The starting design was an antibody Fv modelled against the helices and neighbouring strands of a bacterial AtuA-like ferredoxin-fold domain-containing protein. All structures and effects described here were computed, without experimental confirmation.

Target: MAKLQLKDLVYARSGDKGDISNIAVIAKEPRYYPLLQKHLTAERVKAFFGEMSKGTVDRYEVKTLHAMNFVLRNSLGGGATRSLRIDFTGKTMCQAILRIVLEVDESDLHLIH

Starting design: VH: QVQLQESGPGLVKPSETLSLTCTVSGFSDDIYFDHWVRQAPGKGLEWLGVIFNEDFTQYNTPFTSRLTISVDTSKNQFSLKLSSVTAADTAVYYCARETLDPEIHWGQGTLVTVSS VL: EIVLTQSPDFQSVTPKEKVTITCRASQSVGGQLHWYQQKPDQSPKLLIKHASTLVSGIPSRFSGSGSGTDFTLTINSLEAEDAATYYCQQSLSLSSTFGQGTKLEIK

Backbone model:
Amino acid sequence: MAKLQLKDLVYARSGDKGDISNIAVIAKEPRYYPLLQKHLTAERVKAFFGEMSKGTVDRYEVKTLHAMNFVLRNSLGGGATRSLRIDFTGKTMCQAILRIVLEVDESDLHLIH
Amino acid sequence: QVQLQESGPGLVKPSETLSLTCTVSGFSDDIYFDHWVRQAPGKGLEWLGVIFNEDFTQYNTPFTSRLTISVDTSKNQFSLKLSSVTAADTAVYYCARETLDPEIHWGQGTLVTVSS
Amino acid sequence: EIVLTQSPDFQSVTPKEKVTITCRASQSVGGQLHWYQQKPDQSPKLLIKHASTLVSGIPSRFSGSGSGTDFTLTINSLEAEDAATYYCQQSLSLSSTFGQGTKLEIK
Repeated sequence: MAKLQLKDLVYARSGDKGDISNIAVIAKEPRYYPLLQKHLTAERVKAFFGEMSKGTVDRYEVKTLHAMNFVLRNSLGGGATRSLRIDFTGKTMCQAILRIVLEVDESDLHLIH
Repeated sequence: QVQLQESGPGLVKPSETLSLTCTVSGFSDDIYFDHWVRQAPGKGLEWLGVIFNEDFTQYNTPFTSRLTISVDTSKNQFSLKLSSVTAADTAVYYCARETLDPEIHWGQGTLVTVSS
Repeated sequence: EIVLTQSPDFQSVTPKEKVTITCRASQSVGGQLHWYQQKPDQSPKLLIKHASTLVSGIPSRFSGSGSGTDFTLTINSLEAEDAATYYCQQSLSLSSTFGQGTKLEIK
């Protein structure tokens, strides 16, 4: 398994409204998108945010743009001591998600070159 | 090079608030995650929490009611406040800065003793 | 919450011998597991990142293996300076967690 940093594969934007966080990612190159489809799952994103994301994480694809939006729901009650977070700049969640490291099959590395 | 230095009182009375500051120098990346970790005498490492971008925090569950982590970007500092301390909060407290690449820079640690 | 359980808690070893320390995660962390060394009165030092990648400047006698839930740190020929406490740590989530530690002493 090879390790690929998400920061090298996507551009990302984010924002909050109420108890919902939105994180949109777009592949830097169209050929990266199959890797994102396979490895950047709603489950992976939920695992990354851990206790912060006590609600559901849903992934919505916009395949013609090689993009995905992650919707993180229902964190306010569990996050009372840590959930006064406000993403005024639209940079907090989308920069945090770039820390994710994807573990991909060596046979898929041709998509990076 | 990158240096992190913890500062604050080494002795805190029970029921009061433990307050520490980490000063970072020699660092230039735009994206980083600031952590506090502690270690009670003779015990293992215990992660306390993380702050990112001034407005995103996550705390270890036992500490969610007592712990506040904050940042002052103008001073290149981040801070820890732990309220209502007891002798069980006696520990060496470490600050750490994590980068995306990933690289972790640790402070030297500071002993805080909770005693009357 | 991801819990990391190390084994053994303590080991007394003879120099030049091979030492194996294990870490088990309560759920899969893939390859997002790291190993730290901590000597008395010092901050932790990263040895191995992402299960098996040796950090620059770390002696080649250190190695790591594993994926998913079961991980191993190996010291192939123990040196006196390797007496320390060793911790595994997961980075699958932002809420970093550490194993309880494994203390190595020299006989």

Numbering is sequential along each chain, and numbered residues given without a chain belong to the target. Heavy-chain CDR-H2 lay across Phe49, Met52 and the helix from Thr92 to Ala96. Heavy-chain Phe33 and Leu100 flanked Arg99, which formed a salt bridge with heavy-chain Glu98. Light-chain CDR-L3 rested against Arg44, Ala47 and Phe48, while CDR-L1 hydrogen-bonded to Glu103 on a strand.

Heavy-chain D55F/F56L/T57R with light-chain G30L was predicted to strengthen binding greatly. Heavy-chain Phe55 lay against Asp87, giving up the aspartate's hydrogen bond to Thr92, and the smaller heavy-chain Leu56 kept Met52 and Thr92 but released Phe49 and Met93. Light-chain Leu30 reached Arg44, whereas heavy-chain Arg57 found no stable partner. Replacing a carboxylate, which is costly to strip of water, may have helped, although no substitution was tested alone. This variant became the baseline.

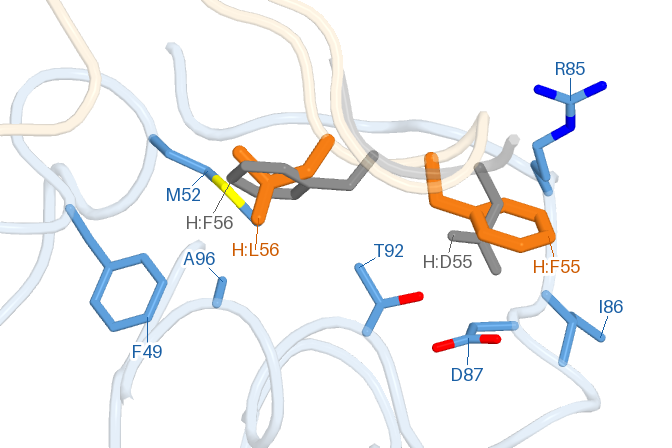
Heavy-chain D55F/F56L near Phe49, Met52, Asp87 and Thr92, with old side chains in gray, new ones in orange and target residues in blue. In every panel, a dashed line is a polar contact in that particular model; a bond that most other predictions lack is treated as absent in the text.

Heavy-chain D101S with light-chain G31K/H50W/S93L was evaluated, and the prediction was strongly unfavorable. In the baseline these positions had contacted Gln5, Glu103, Lys3 and Phe48, respectively. The variant could not be placed reliably, so crowding by the larger light-chain side chains remained only a possible explanation.

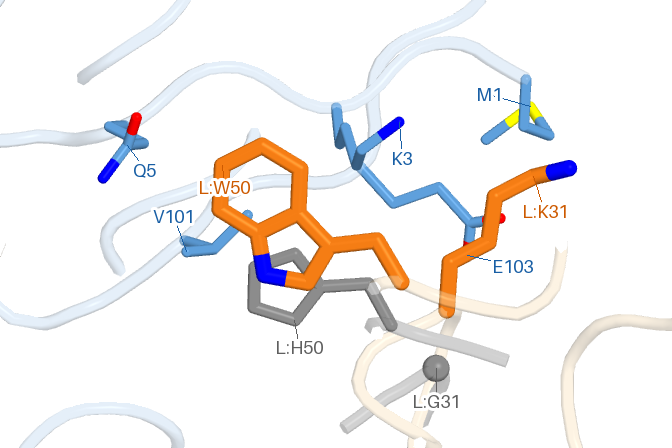
Light-chain G31K/H50W with target Lys3, Gln5, Val101 and Glu103.

For heavy-chain F55H/L100E/P102T with light-chain L94W, predicted binding deteriorated relative to the baseline. Heavy-chain Glu100 gained a salt bridge to Lys7 but lost the leucine's packing against Leu98 and Arg99 and its backbone hydrogen bond to Gln5. Heavy-chain His55 met Thr89 instead of Asp87, and light-chain Trp94 added Met52. The new contacts apparently did not repay the losses around CDR-H3.

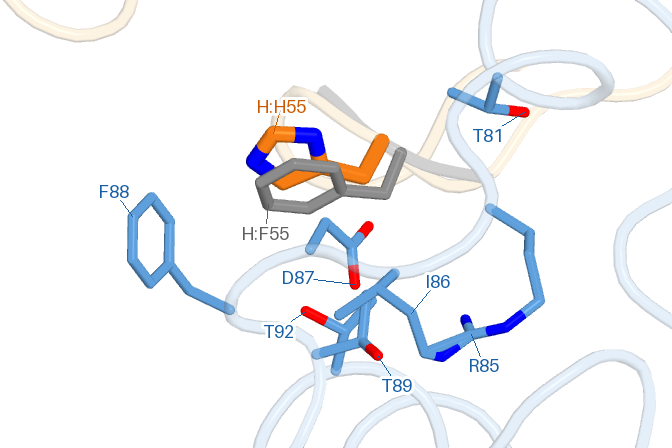
Heavy-chain F55H with target Asp87, Phe88, Thr89 and Thr92.

Introducing heavy-chain F52Y/N53H/E54Y/R57D produced a decline in modelled binding. Heavy-chain Tyr52 added a hydrogen bond to Gln95, while heavy-chain His53 exchanged one to Thr92 for simple packing. The other substituted residues made little or no contact, and heavy-chain Glu98 lost its packing against Arg99. These mixed changes offered no clear cause.

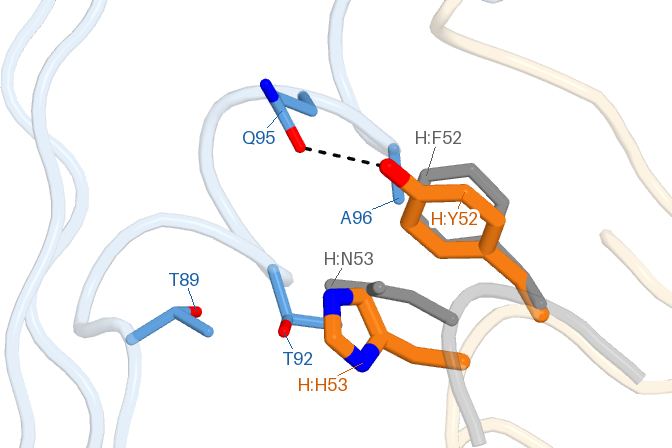
Heavy-chain F52Y/N53H with target Thr89, Thr92, Gln95 and Ala96.

Heavy-chain D34W/F52L with light-chain G31S/L94I was predicted to strengthen binding. Light-chain Ser31 kept the backbone hydrogen bond to Glu103 and also engaged it through its hydroxyl, a compact donor well suited to a carboxylate. Light-chain Ile94 extended its hydrophobic contact from Phe48 and Phe49 to Met52, and light-chain Gln32 gained a hydrogen bond to the Val101 backbone. Heavy-chain Leu52 retained only Ala96, and heavy-chain position 34 had no lasting contact before or after. The light-chain gains were a plausible but unisolated cause, and all four substitutions entered the baseline.

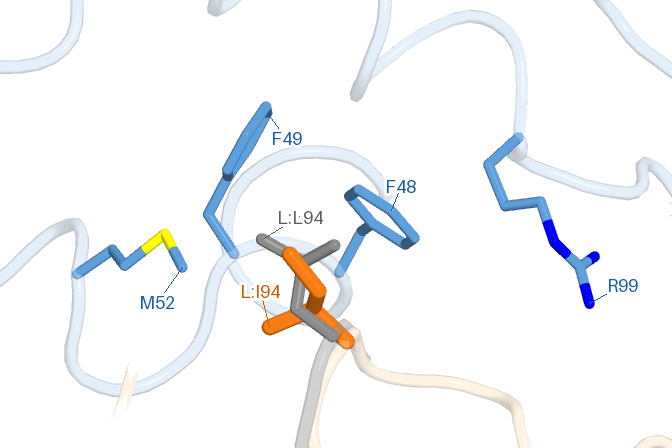
Light-chain L94I with target Phe48, Phe49, Met52 and Arg99.

Evaluation of heavy-chain F33Y/E54M/F55L with light-chain S31R gave a strongly unfavorable prediction. No dependable binding geometry emerged. Heavy-chain Phe33 had sat against Ala96 and Arg99, where an added hydroxyl might not fit, and arginine may have been too long to replace light-chain Ser31 beside Glu103.

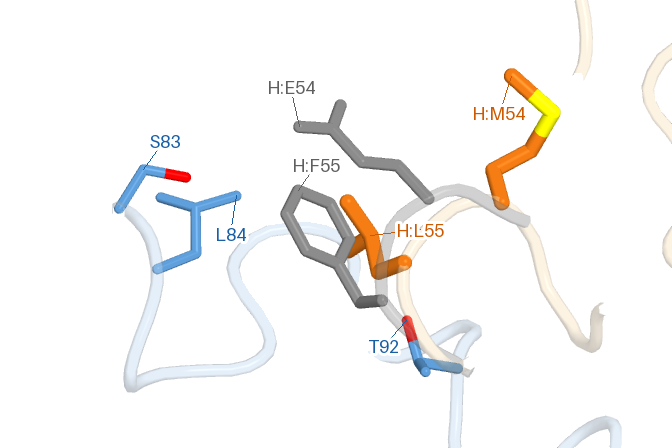
Heavy-chain E54M/F55L, superimposed on the baseline pose, with target Ser83, Leu84 and Thr92.

With heavy-chain F55E/L56F/T99D and light-chain I94L, computed binding fell below the baseline. Heavy-chain Glu55 kept Thr92 but lost Leu84, and light-chain Leu94 no longer reached Phe49 or Met52. Heavy-chain Phe56 traded Thr92 for Phe88 and Ala96, while heavy-chain Asp99 had no consistent partner. Reduced hydrophobic contact at the first two sites may have outweighed any gain.

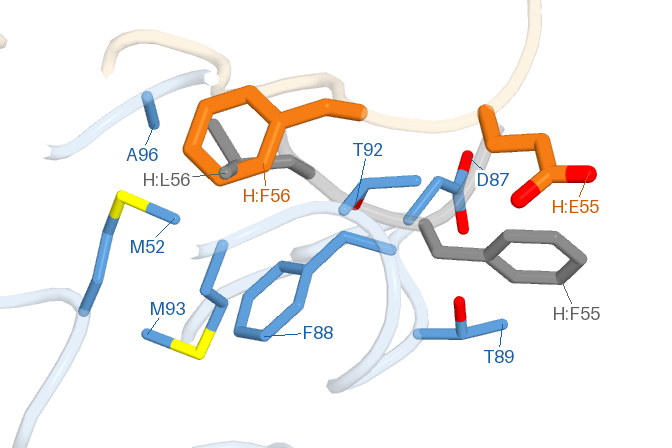
Heavy-chain F55E/L56F with target Met52, Phe88, Thr92 and Ala96.

Introducing heavy-chain L52F/F55D with light-chain L30S/S31G brought a large decline in predicted binding. Heavy-chain Phe52 and Asp55 recovered contacts they had made with the helix in the starting design, but Leu84 was released. The light chain lost its hydroxyl bond and most of the leucine's contact with Glu103, along with the hydrogen bond to Val101. A looser hold on this strand probably contributed.

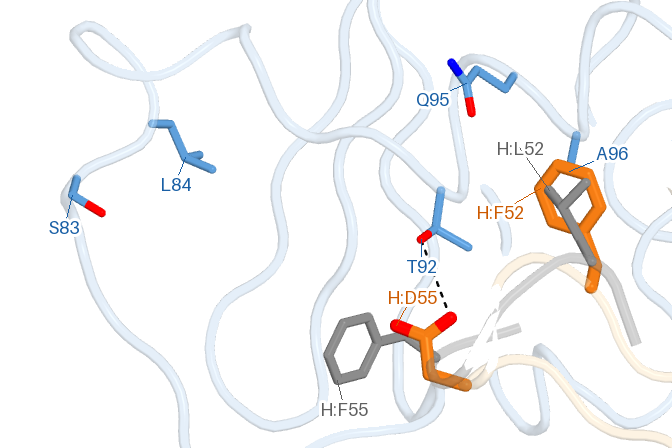
Heavy-chain L52F/F55D with target Leu84, Thr92, Gln95 and Ala96.

Heavy-chain L52F/Q58H/D101P with light-chain S31K was predicted to weaken binding greatly. Light-chain Lys31 lay against Glu103 without replacing the serine's side-chain hydrogen bond, suggesting that opposite charge alone was insufficient. Heavy-chain His58 added Glu51, and heavy-chain Phe52 reached Gln95 as heavy-chain Ile31 lost it. Heavy-chain Pro101, like the aspartate, only grazed Gln5.

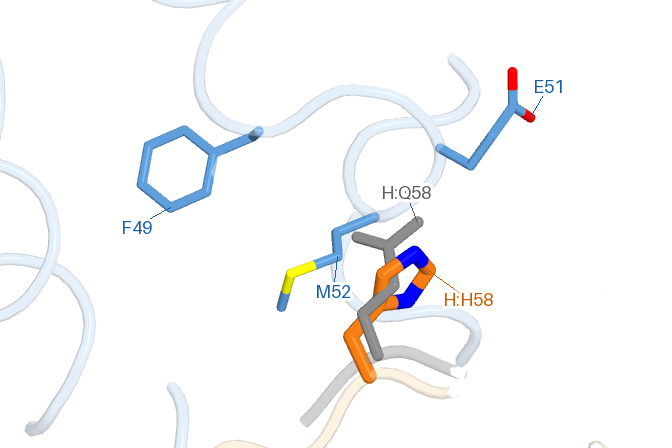
Heavy-chain Q58H with target Phe49, Glu51 and Met52.

Heavy-chain L56F with light-chain Q32L/S93T/I94L was assessed, and the computed effect was strongly unfavorable. Light-chain Gln32 had hydrogen-bonded to Arg44, Glu103 and the Val101 backbone, whereas leucine, lacking a polar group, merely rested on Val101. CDR-L3 also lost contact with Phe49 and Met52. Broader packing by heavy-chain Phe56, which added Phe49, Met93 and Ala96, evidently did not compensate.

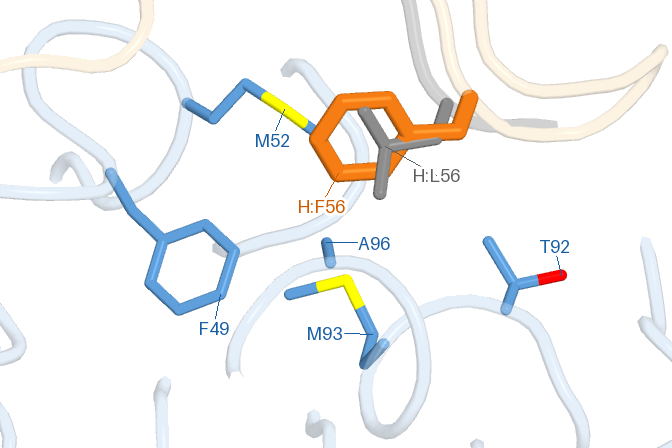
Heavy-chain L56F with target Phe49, Met52, Thr92, Met93 and Ala96.

For heavy-chain F33E/L52H with light-chain S31R/S93I, expected binding deteriorated sharply from the baseline. The modelled complex was too uncertain to assign contacts. Both heavy-chain substitutions put polar groups where hydrophobic side chains had covered Ala96, a plausible penalty, but the light-chain partners of Glu103 and Phe48 changed at the same time.

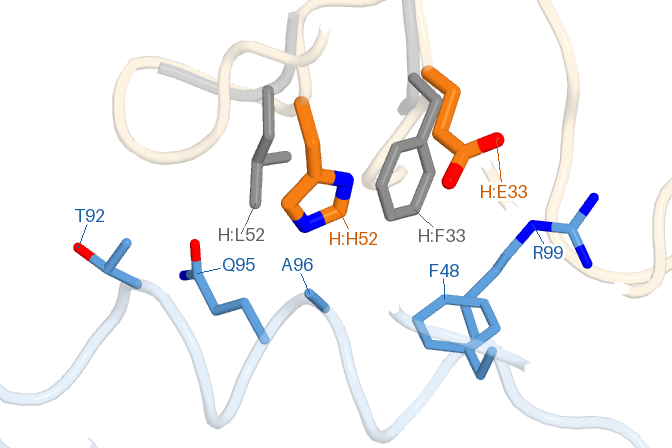
Heavy-chain F33E/L52H, superimposed on the baseline pose, with target Phe48, Gln95, Ala96 and Arg99.

Introducing heavy-chain N53D/Q58S/E98Q with light-chain Q32L led to a large drop in modelled binding. Neutral heavy-chain Gln98 lost the salt bridge and packing with Arg99, and light-chain Leu32 again lacked the glutamine's hydrogen bonds. Heavy-chain Asp53 gained a hydrogen bond to Thr92, and heavy-chain Ser58 stayed on Met52. Either polar loss could have driven the result.

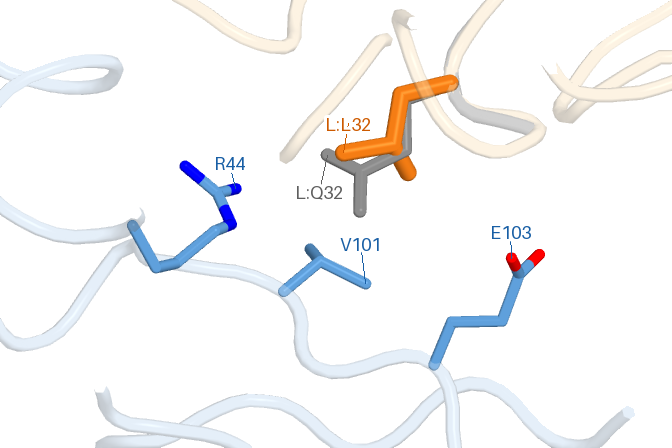
Light-chain Q32L with target Arg44, Val101 and Glu103.

Heavy-chain I31P/R57K with light-chain L30I/I94T was predicted to weaken binding markedly. The variant adopted no trustworthy orientation. Proline may have distorted the loop where heavy-chain Ile31 had met Gln95, and threonine offered less hydrophobic surface than light-chain Ile94 had presented to Phe48, Phe49 and Met52.

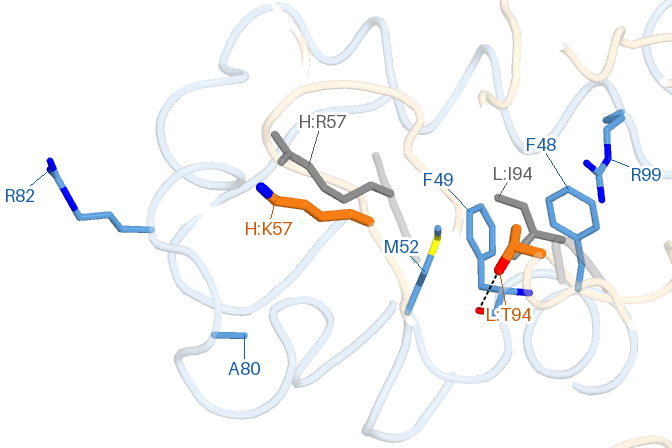
Heavy-chain R57K and light-chain I94T with target Phe48, Phe49, Met52 and Arg82.

When heavy-chain E98Q with light-chain S31E/H50Y/S93Y was evaluated, the prediction was strongly unfavorable. New contacts could not be assigned with confidence. The substitutions removed the charge paired with Arg99, introduced a potentially repulsive carboxylate at the position facing Glu103, and enlarged side chains that had met Lys3, Val101 and Phe48.

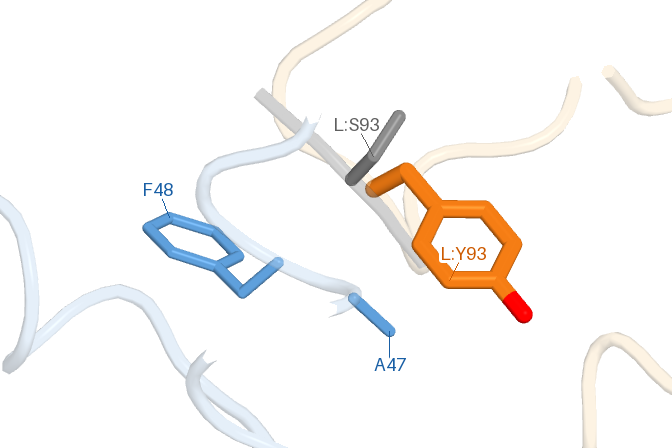
Light-chain S93Y with target Ala47 and Phe48.

With heavy-chain I31E/N53S and light-chain L30N/S31N, computed binding fell far below the baseline. Polar residues replaced the aliphatic side chains lying against Gln95 and Glu103, and an amide replaced the hydroxyl bonded to Glu103. Without a reliable model of the complex, the cause remained unresolved.

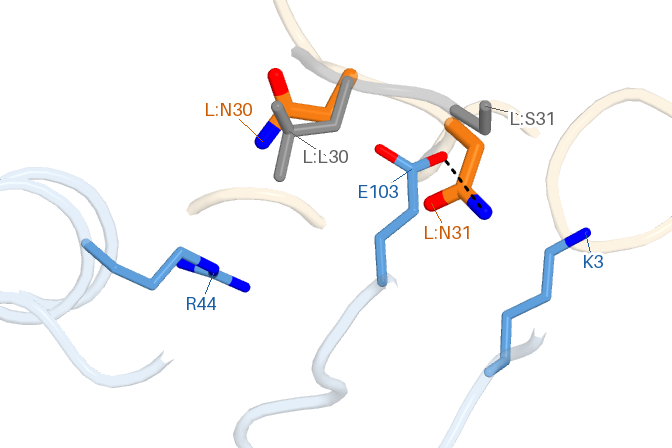
Light-chain L30N/S31N with target Lys3, Arg44 and Glu103.

Introducing heavy-chain F55D/L56F/R57P with light-chain Q32L gave a steep decline in predicted binding. Heavy-chain Asp55 met Phe88 in place of Leu84 and Thr92, and light-chain Leu32 was again left with only Val101. Heavy-chain Phe56 spread onto Leu76, Thr89 and Met93, while heavy-chain Pro57 stayed peripheral. Wider packing again seemed unable to offset the lost interactions.

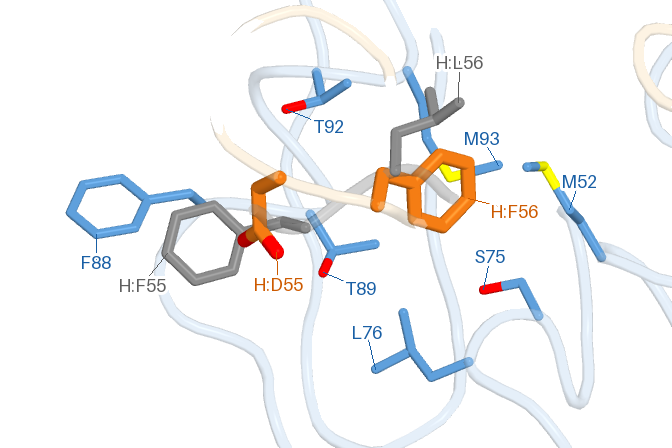
Heavy-chain F55D/L56F with target Met52, Leu76, Phe88, Thr92 and Met93.

Heavy-chain F33G/L56G with light-chain H50L/L92Y was predicted to weaken binding substantially. The glycines removed side chains that had covered Ala96, Arg99, Met52 and Thr92, and the antibody shifted on the target, possibly for lack of that support. Light-chain Leu50 now lay against Gln5 and light-chain Tyr92 added Ala47, but light-chain Gln32 lost its hydrogen bond to Glu103.

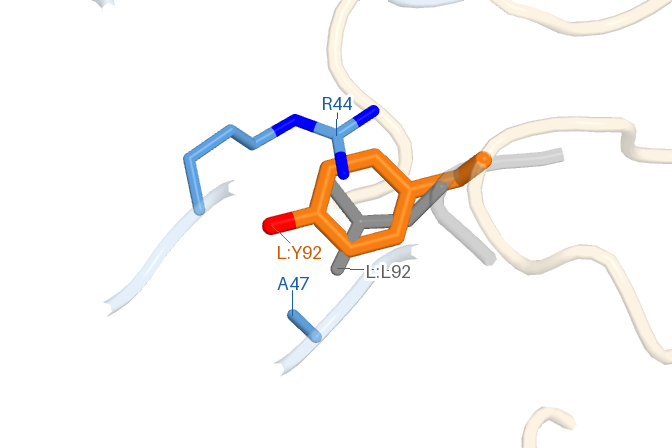
Light-chain L92Y with target Arg44 and Ala47.

The best design overall was the fifth variant, carrying heavy-chain D34W/F52L/D55F/F56L/T57R and light-chain G30L/G31S/L94I. Its interface was modelled with confidence, and its predicted binding was far better than that of the starting design.

Final design: VH: QVQLQESGPGLVKPSETLSLTCTVSGFSDDIYFWHWVRQAPGKGLEWLGVILNEFLRQYNTPFTSRLTISVDTSKNQFSLKLSSVTAADTAVYYCARETLDPEIHWGQGTLVTVSS VL: EIVLTQSPDFQSVTPKEKVTITCRASQSVLSQLHWYQQKPDQSPKLLIKHASTLVSGIPSRFSGSGSGTDFTLTINSLEAEDAATYYCQQSLSISSTFGQGTKLEIK

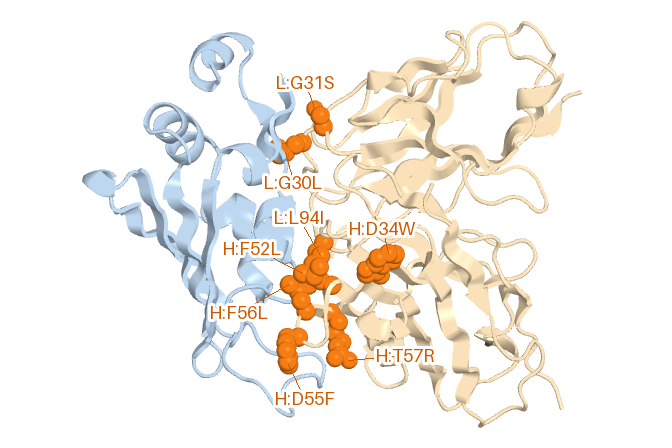
The whole final complex, with the target in pale blue, the binder in pale orange and side chains that differ from the start as orange spheres.

Because substitutions were always made in groups, preferences at single positions are inferences. The predictions favored hydrophobic coverage of the target's helices and adjoining loops: heavy-chain Phe33 and Leu52 over Ala96, heavy-chain Phe55 against Leu84 and Thr92, heavy-chain Leu56 against Met52 and Thr92, and light-chain Ile94 on Phe48, Phe49 and Met52. At Arg99 they favored an acidic partner, heavy-chain Glu98, with aliphatic heavy-chain Leu100 alongside. At Glu103 they favored neutral hydrogen-bonding groups, namely the small hydroxyl of light-chain Ser31 and the amide of light-chain Gln32, which also engaged Arg44 and Val101.

The predictions disfavored variants that placed an acid at heavy-chain position 55, restored phenylalanine at heavy-chain position 52 or 56, replaced heavy-chain Phe33 or neutralized heavy-chain Glu98. The same held for larger side chains in place of light-chain Ser31 or Ser93, and for leucine in place of light-chain Gln32. Extra packing elsewhere did not improve predicted binding when the polar contacts with Arg99 or Glu103 were given up.